Student: What is the starting design, and how does it sit on its target, a Bacillus sublancin immunity protein SunI-like PH domain-containing protein?

The target sequence is: MTVEIMDNEDFIILKWQLSHIEIPKNDILSIKQDDTYAGDPSATVRLGFPYASTDRLLIETRHDKYLVFTNESPKFLRILQTEVK

The starting antibody Fv is: VH: DVQLQESGPSLVKPSQTLSLTCSVTGDSVATTQQSWIRKFPGNRLEYMGYVLFRIFISYNPSLKSRISITRDTSKNQYYLDLNSVTTEDTATYYCANKLGEYWGQGTLVTVSA VL: DIVLTQSPATLSVTPGNSVSLSCRASQSVSSDLHWYQQKSHESPRLLIKFATQLVSGIPSRFSGSGSGTDFTLSINSVETEDFGMYFCQQVSKLPYTFGGGTKLEIK

This is the structural model for those sequences.
């Protein structure tokens, strides 16, 4: 079971079990893969099982850093970079 | 440690396109918000716009018909193109990231016949 | 566009004294206000982010306060290296506008 990552016109959406987090796209400063042991300790929000996957995203926003343990990080980063307006 | 460095011409003629490069080390242009700011004579600063990924691009409305911010992730560089310049575009141009956490040293561009 | 008005335009101070610099926004920017220092021939240096958060590596004599429309940068016991220009920037609504600056100079 992994954190699901989706997006719509205005938001990046994180789903974990029954949790539903919407991050406004305009709040985002960076999205990167994180390869530190047990995840970046500066993260203010942590989602997912840290020992179930070594794939994780660090989403830095104006106010929070989200550490997201997910198998979908490479797919999601490719989607973000291939969309053009 | 993050470093940004502007490069490009110091003199551009009116009606031409001003083109600048920002070279970044210590952080990834592909995944981090990158912006351009300029400082006019007389100490007035103007936010020009930013890019994050291909899908988040925002320009100052006063410039939106003339400005383009693009990137080359293989070189870890991003670019400013400002079309149809006039002498009023004479300024020091800065690249910066993440709402101003790091700035380049700035490059003066003069628009003159 | 949100207009930021900085006052005073010039502030003369003897080193060792404390000063306060004002930034007033034409509409609420919540706490989304940054403070920068810029010395001659240098790029801006971020001092305070989000009204009150001191940036790592900035001396603790700098502090920020305020929210909404009225913001203050305070420098306790000014040192000779503090002289230069100070700018506020709102990061609430695009375009992220700057104030006109306050020049801090030796008295």
């Amino acid at each position: 079971m992994t954190v699901e990552i989706m997006d719509n016109e205005d938001f990046i959406i994180l789903k974990w079990q029954l949790s539903h987090i919407e991050i406004p796209k305009n709040d985002i400063l960076s999205i990167k893969q994180d390869d530190t042991y047990a995840g970046d300790p500066s993260a203010t929000v942590r989602l997912g099982f840290p020992y179930a996957s070594t794939d994780r995203l660090l989403i830095e926003t104006r106010h929070d850093k989200y550490l997201v343990f997910t198998n979908e990080s490479p797919k999601f980063l490719r989607i973000l970079q291939t969309e053009v307006k | 440690d993050v470093q940004l460095q502007e490069s490009g011409p110091s003199l551009v003629k009116p009606s031409q396109t001003l083109s600048l490069t920002c070279s970044v080390t210590g952080d990834s242009v592909a995944t981090t918000q990158q912006s351009w700011i300029r400082k006019f004579p007389g100490n007035r600063l103007e936010y020009m716009g930013y890019v994050l990924f291909r899908i988040f691009i925002s320009y100052n409305p006063s410039l939106k018909s003339r400005i383009s911010i693009t990137r080359d992730t293989s070189k870890n560089q991003y670019y400013l193109d400002l079309n149809s310049v006039t002498t009023e575009d004479t300024a020091t141009y800065y690249c910066a990231n993440k709402l101003g956490e790091y700035w380049g040293q700035g490059t003066l561009v003069t628009v003159s016949a | 566009d949100i207009v930021l008005t900085q006052s005073p335009a010039t502030l003369s101070v003897t080193p060792g004294n404390s000063v306060s610099l004002s930034c007033r926004a034409s509409q609420s920017v919540s706490s989304d206000l940054h403070w920068y220092q810029q010395k001659s021939h240098e790029s801006p240096r971020l001092l305070i982010k989000f009204a009150t958060q001191l940036v790592s590596g900035i001396p603790s004599r700098f502090s920020g306060s305020g929210s909404g429309t009225d913001f203050t940068l305070s420098i306790n016991s000014v040192e000779t290296e503090d002289f230069g220009m100070y700018f506020c920037q709102q990061v609430s609504k695009l375009p992220y506008t700057f104030g006109g600056g306050t020049k801090l100079e030796i008295k």

Tutor: All structures and outcomes here come from computation, not experiment. Binder residues are marked heavy or light and numbered sequentially along each chain.

In CDR-H1, heavy Thr31 and Gln33 form backbone hydrogen bonds with target Ile31 and Leu29. In CDR-H2, heavy Phe53 rests against target Ile31, Leu77, Leu80 and Gln81. Heavy Asp27 and Lys98 form salt bridges with target Lys32 and Glu60, respectively, while the light chain gathers around target Arg62. This design is our first reference.

Student: What happens with heavy p.Thr31Ile and light p.Phe50Leu?

Tutor: Together they are predicted to diminish binding. Heavy Ile31 keeps threonine's contacts, but the smaller light Leu50 loses target Arg62 while retaining His63. Light Asp32 gains a hydrogen bond to that histidine, and heavy Asp27 loses its salt bridge. Neither change can be blamed alone.

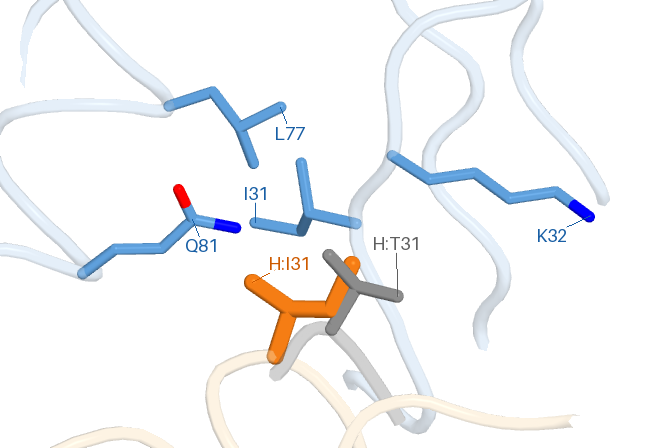
Heavy p.Thr31Ile is shown with the old side chain gray, the new one orange, and target Ile31, Lys32, Leu77 and Gln81 blue. These views use one predicted model apiece and draw its polar contacts as dashes; the text goes by what most predictions agree on, which may be fewer bonds.

Student: And heavy p.Asp27Thr with light p.Phe50Trp?

Tutor: Predicted affinity is lower. No reliable bound arrangement emerges, so I can only infer why: threonine lacks the charge that pairs with target Lys32, and tryptophan may be too bulky beside target Arg62 and His63.

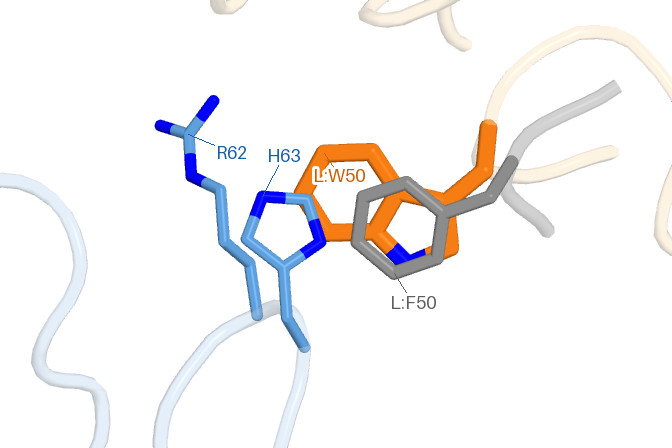
Light p.Phe50Trp is shown beside target Arg62 and His63.

Student: What about heavy p.Asp27Trp with heavy p.Ile55Leu?

Tutor: The modelled interaction gets much weaker. Tryptophan removes the charge facing target Lys32, and leucine reshapes a side chain that lies against target Glu83. The binder cannot be placed confidently, leaving the cause unresolved.

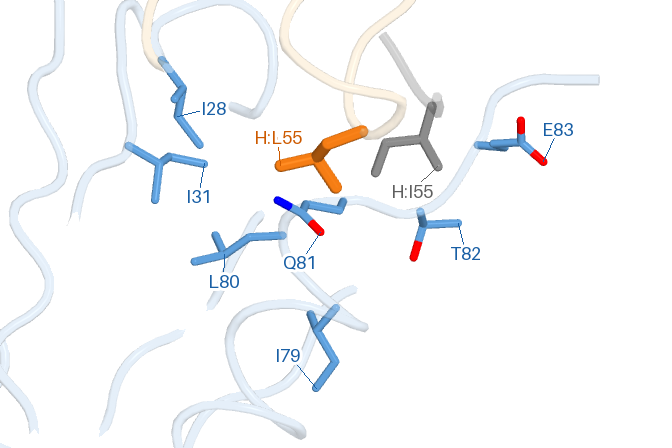
Heavy p.Ile55Leu appears with target residues including Leu80, Gln81 and Glu83.

Student: How do heavy p.Ala30Phe and p.Gln33Phe fare?

Tutor: The pair is predicted to be harmful. In the reference, heavy Ala30 just brushes target Gln81, and heavy Gln33 lies along target Leu29. The rings might crowd the backbone pairing, but the new structure is too uncertain to tell.

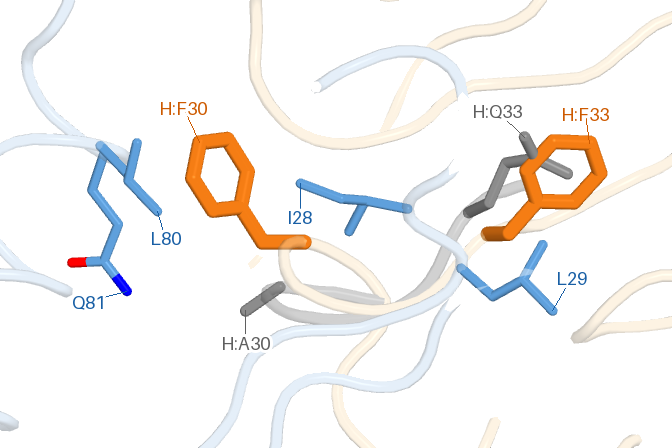
Heavy p.Gln33Phe and p.Ala30Phe are shown with target Ile28, Leu29, Leu80 and Gln81.

Student: What does light p.Val91Asp do by itself?

Tutor: It is predicted to diminish binding. Valine's backbone hydrogen bond to target Arg62 gives way to a salt bridge and close contact with that arginine, while heavy Arg54 loses touch with target Val84. Perhaps the new charge pair does not repay the cost of stripping water from aspartate.

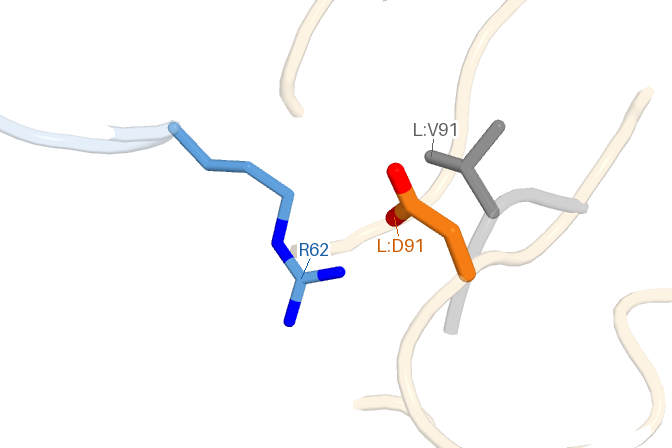
Light p.Val91Asp is shown beside target Arg62.

Student: What comes of heavy p.Phe53Leu with heavy p.Leu99Asp?

Tutor: Predicted affinity is lower, with no dependable placement of the binder. Leucine may cover the hydrophobic patch at target Ile31, Leu77 and Leu80 less fully than phenylalanine, and aspartate may be a poor neighbour for target Leu29.

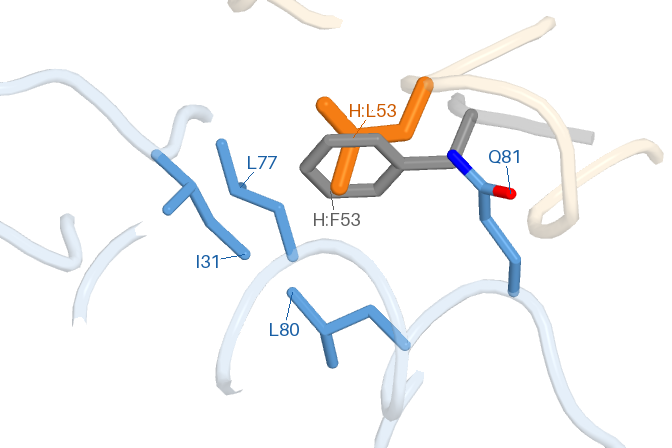
Heavy p.Phe53Leu appears among target Ile31, Leu77, Leu80 and Gln81.

Student: And the round with heavy p.Ile55Arg?

Tutor: It is predicted to boost binding greatly and becomes the reference. Isoleucine rests on target Glu83, whereas arginine only grazes target Lys25. Elsewhere, heavy Gln33 gains a hydrogen bond to the target Ile28 backbone, heavy Phe56 meets target Leu80, and light Leu94 meets target Asn26. The interface may settle better overall, but arginine's own contacts in this model do not explain so large a gain.

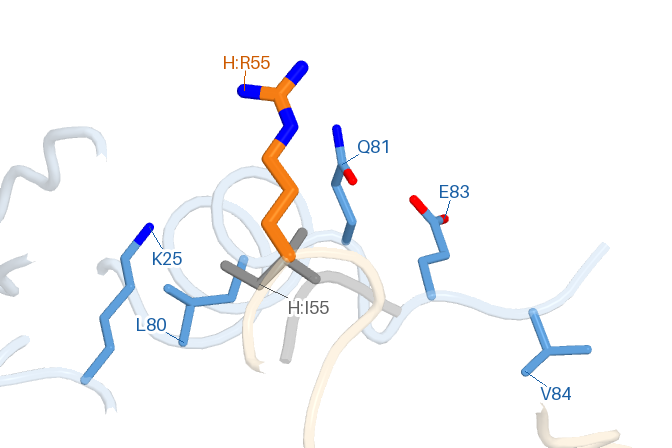
Heavy p.Ile55Arg is shown with target Lys25, Leu80, Gln81, Glu83 and Val84.

Student: What happens on adding heavy p.Gln33Arg and p.Phe56Leu?

Tutor: The modelled interaction gets stronger, and both join the reference. Heavy Arg33 keeps glutamine's contacts and also hydrogen-bonds to the target Asn26 backbone. Heavy Leu56 stays against target Lys25 and Leu80 but gives up Ile12. Heavy Arg54 gains a backbone bond with target Leu80, and heavy Phe53 regains target Leu77. Meanwhile, heavy Asp27, Thr32 and Leu52 lose their hold on target Lys32, Ser30 and Ile28.

Heavy Arg55 is now closely engaged. It forms a salt bridge with target Asp7, hydrogen-bonds with target Lys25, Ile79, Leu80 and Thr82, and lies against target Ile79, Leu80 and Val84. Its smaller neighbour may give it room, though the effects of the two changes cannot be separated.

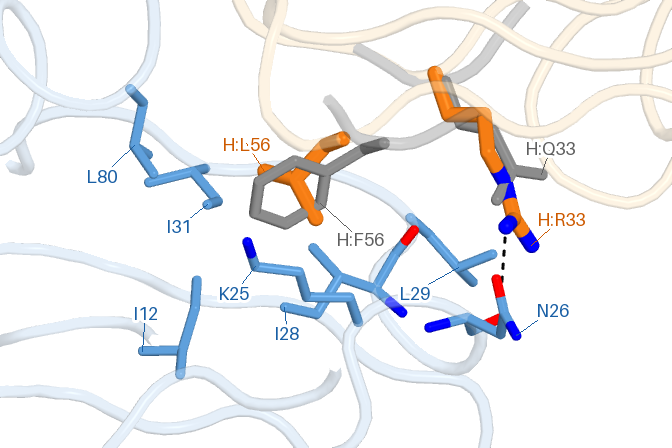
Heavy p.Phe56Leu and p.Gln33Arg appear with target residues including Lys25, Asn26, Leu29 and Leu80.

Student: How about heavy p.Arg54Thr with light p.Asp32Gln?

Tutor: They are predicted to be harmless but bring no clear gain, so the reference stays. Heavy Thr54 loses the salt bridge to target Glu83, keeps the backbone bond with target Leu80 and adds hydrogen bonds with target Gln81. Light Gln32 touches target Arg62 without aspartate's salt bridge. Either these charge pairs matter little or the new contacts compensate.

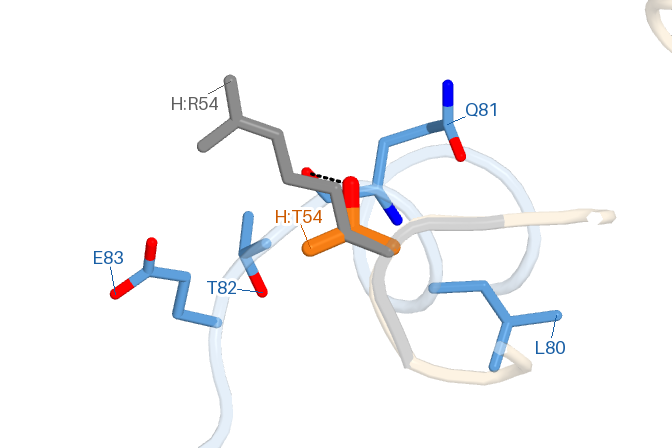
Heavy p.Arg54Thr is shown beside target Leu80, Gln81, Thr82 and Glu83.

Student: What do heavy p.Arg54Glu and p.Arg55Ile do?

Tutor: Predicted affinity is far lower. Heavy Glu54 only skims target Leu80 and Gln81, and heavy Ile55 keeps just a nonpolar contact with target Leu80. Heavy Phe53 also slips off target Leu77 and Gln81. Losing the polar network of heavy Arg55 is a likely cause, and glutamate may also be repelled by target Glu83.

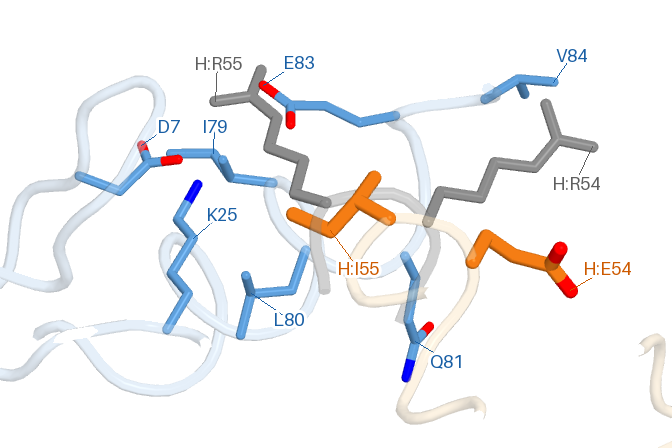
Heavy p.Arg55Ile and p.Arg54Glu appear with target residues including Asp7, Leu80, Gln81 and Glu83.

Student: And heavy p.Leu52Ser?

Tutor: It is predicted to be very harmful, and no trustworthy bound structure results. Leucine makes only glancing contact with target Ile28, Ser30 and Ile31, so its contacts do not explain this. Its hydrophobic bulk might support the shape of CDR-H2 in a way that small, polar serine cannot.

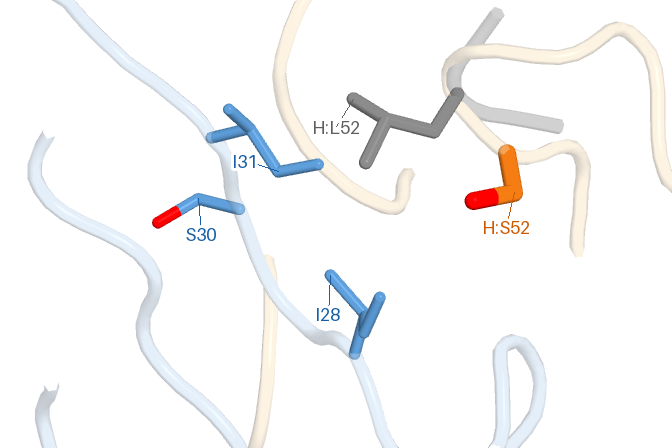
Heavy p.Leu52Ser is shown near target Ile28, Ser30 and Ile31.

Student: How does heavy p.Arg55Tyr compare with the reference?

Tutor: The modelled interaction gets much weaker. Tyrosine touches target Leu80 and hydrogen-bonds to target Asp7, but the salt bridge and the bonds to the target backbone disappear. Heavy Arg54 and Leu56 also lose their grip on target Leu80. A neutral ring apparently cannot replace arginine's flexible stem and charged tip.

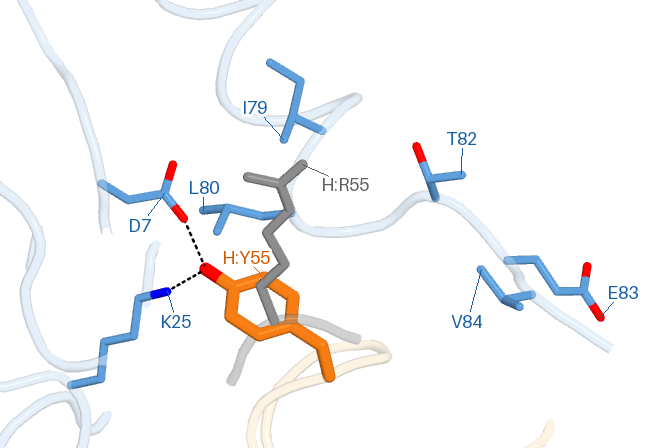
Heavy p.Arg55Tyr appears with target residues including Asp7, Ile79, Leu80 and Thr82.

Student: What about heavy p.Arg54Leu with heavy p.Arg55Lys?

Tutor: They are predicted to diminish binding. Lysine keeps the salt bridge to target Asp7 and contact with target Leu80, but loses arginine's hydrogen bonds and brings its positive charge near target Lys25. Heavy Leu54 touches target Gln81 and Val84 but lacks the backbone bond to target Leu80. Charge alone seems insufficient at heavy position 55, although the leucine may share the blame.

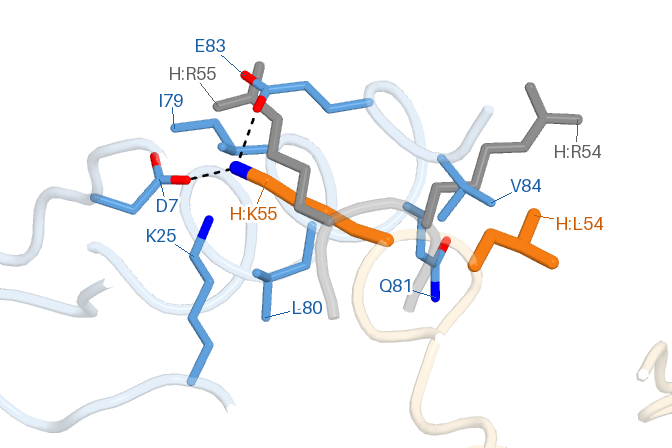
Heavy p.Arg55Lys and p.Arg54Leu are shown with target residues including Asp7, Lys25, Leu80 and Gln81.

Student: And the round combining heavy p.Arg54Ile and p.Ser58His?

Tutor: Predicted affinity is about the same, and neither is carried forward. Heavy Ile54 keeps the backbone bond with target Leu80, adds one to Gln81 and lies along target Gln81, Thr82 and Glu83 without a salt bridge. Heavy His58, like serine, hardly reaches target Asn26. The backbone at heavy position 54 seems to matter more than its charge.

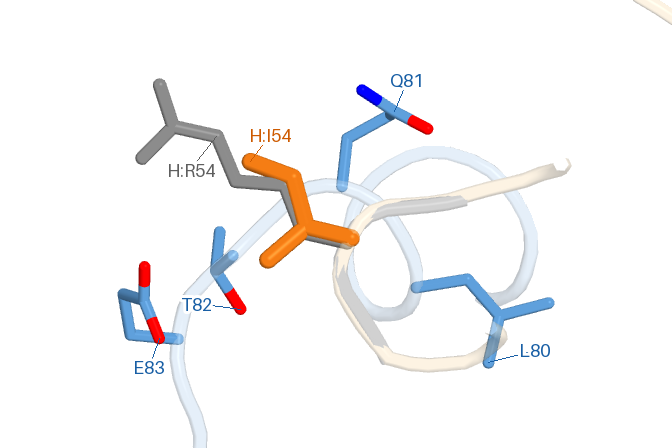
Heavy p.Arg54Ile appears beside target Leu80, Gln81, Thr82 and Glu83.

Student: What does heavy p.Arg55Ile do alone?

Tutor: It is predicted to diminish binding sharply. Isoleucine nestles against target Lys25, Leu80, Glu83 and Val84 but makes none of arginine's polar bonds, and heavy Arg54 and Leu56 again let go of target Leu80. The heavy Asp27 salt bridge returns without making up the loss. This reversal isolates the contribution of heavy Arg55.

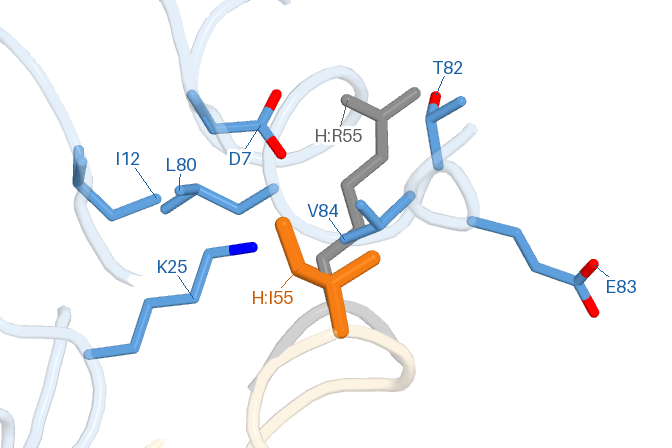
Heavy p.Arg55Ile is shown with target residues including Asp7, Lys25, Leu80 and Val84.

Student: How do heavy p.Lys98Leu and p.Leu99Phe fare?

Tutor: The modelled interaction gets weaker. Both positions still touch target Leu29, but the salt bridge to target Glu60 is gone. That loss plausibly outweighs new hydrogen bonds from heavy Tyr50 and light Ser92 to target Lys25 and Arg62, though the bulkier phenylalanine could also contribute.

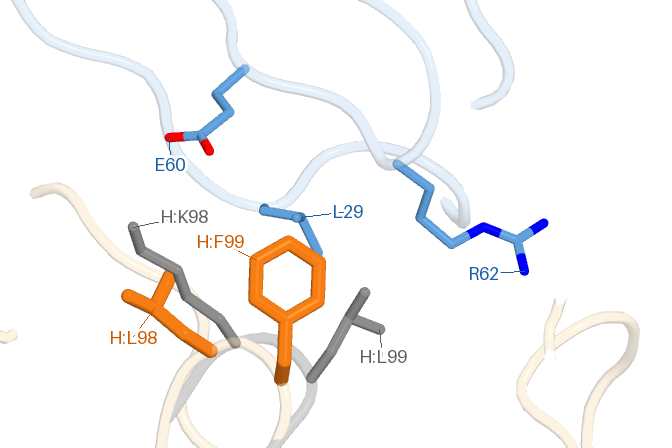
Heavy p.Lys98Leu and p.Leu99Phe appear with target Leu29, Glu60 and Arg62.

Student: Which design do the predictions favor overall?

Tutor: The one carrying heavy p.Gln33Arg, p.Ile55Arg and p.Phe56Leu. Its predicted affinity is far higher than the starting design's, and its interface is modelled with moderate confidence.

Its sequence is: VH: DVQLQESGPSLVKPSQTLSLTCSVTGDSVATTRQSWIRKFPGNRLEYMGYVLFRRLISYNPSLKSRISITRDTSKNQYYLDLNSVTTEDTATYYCANKLGEYWGQGTLVTVSA VL: DIVLTQSPATLSVTPGNSVSLSCRASQSVSSDLHWYQQKSHESPRLLIKFATQLVSGIPSRFSGSGSGTDFTLSINSVETEDFGMYFCQQVSKLPYTFGGGTKLEIK

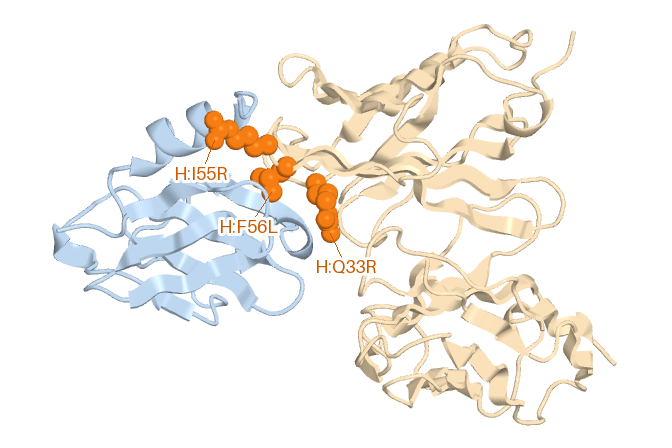
The whole final complex is shown with the target pale blue, the binder pale orange and the side chains that differ from the start as orange spheres.

Student: What does this target want from a binder?

Tutor: Above all, the predictions favor arginine at heavy position 55, where it can reach both target Asp7 and the backbone of target Ile79 and Thr82. They also favor heavy Arg33 and Leu56 as a pair, with CDR-H1 bonded along the backbone of target Leu29 and Ile31. The preferred design keeps aromatic heavy Phe53 on the hydrophobic patch, nonpolar heavy Leu99 on target Leu29, positive heavy Lys98 by target Glu60 and aromatic light Phe50 against target Arg62, although that evidence comes from paired changes. Heavy position 54 is more permissive, accepting threonine or isoleucine in models that preserve its backbone bond.

The predictions argue against isoleucine, tyrosine and probably lysine at heavy position 55, against shrinking heavy Leu52 to serine, and against replacing light Val91 with aspartate, even though it offers target Arg62 a salt bridge.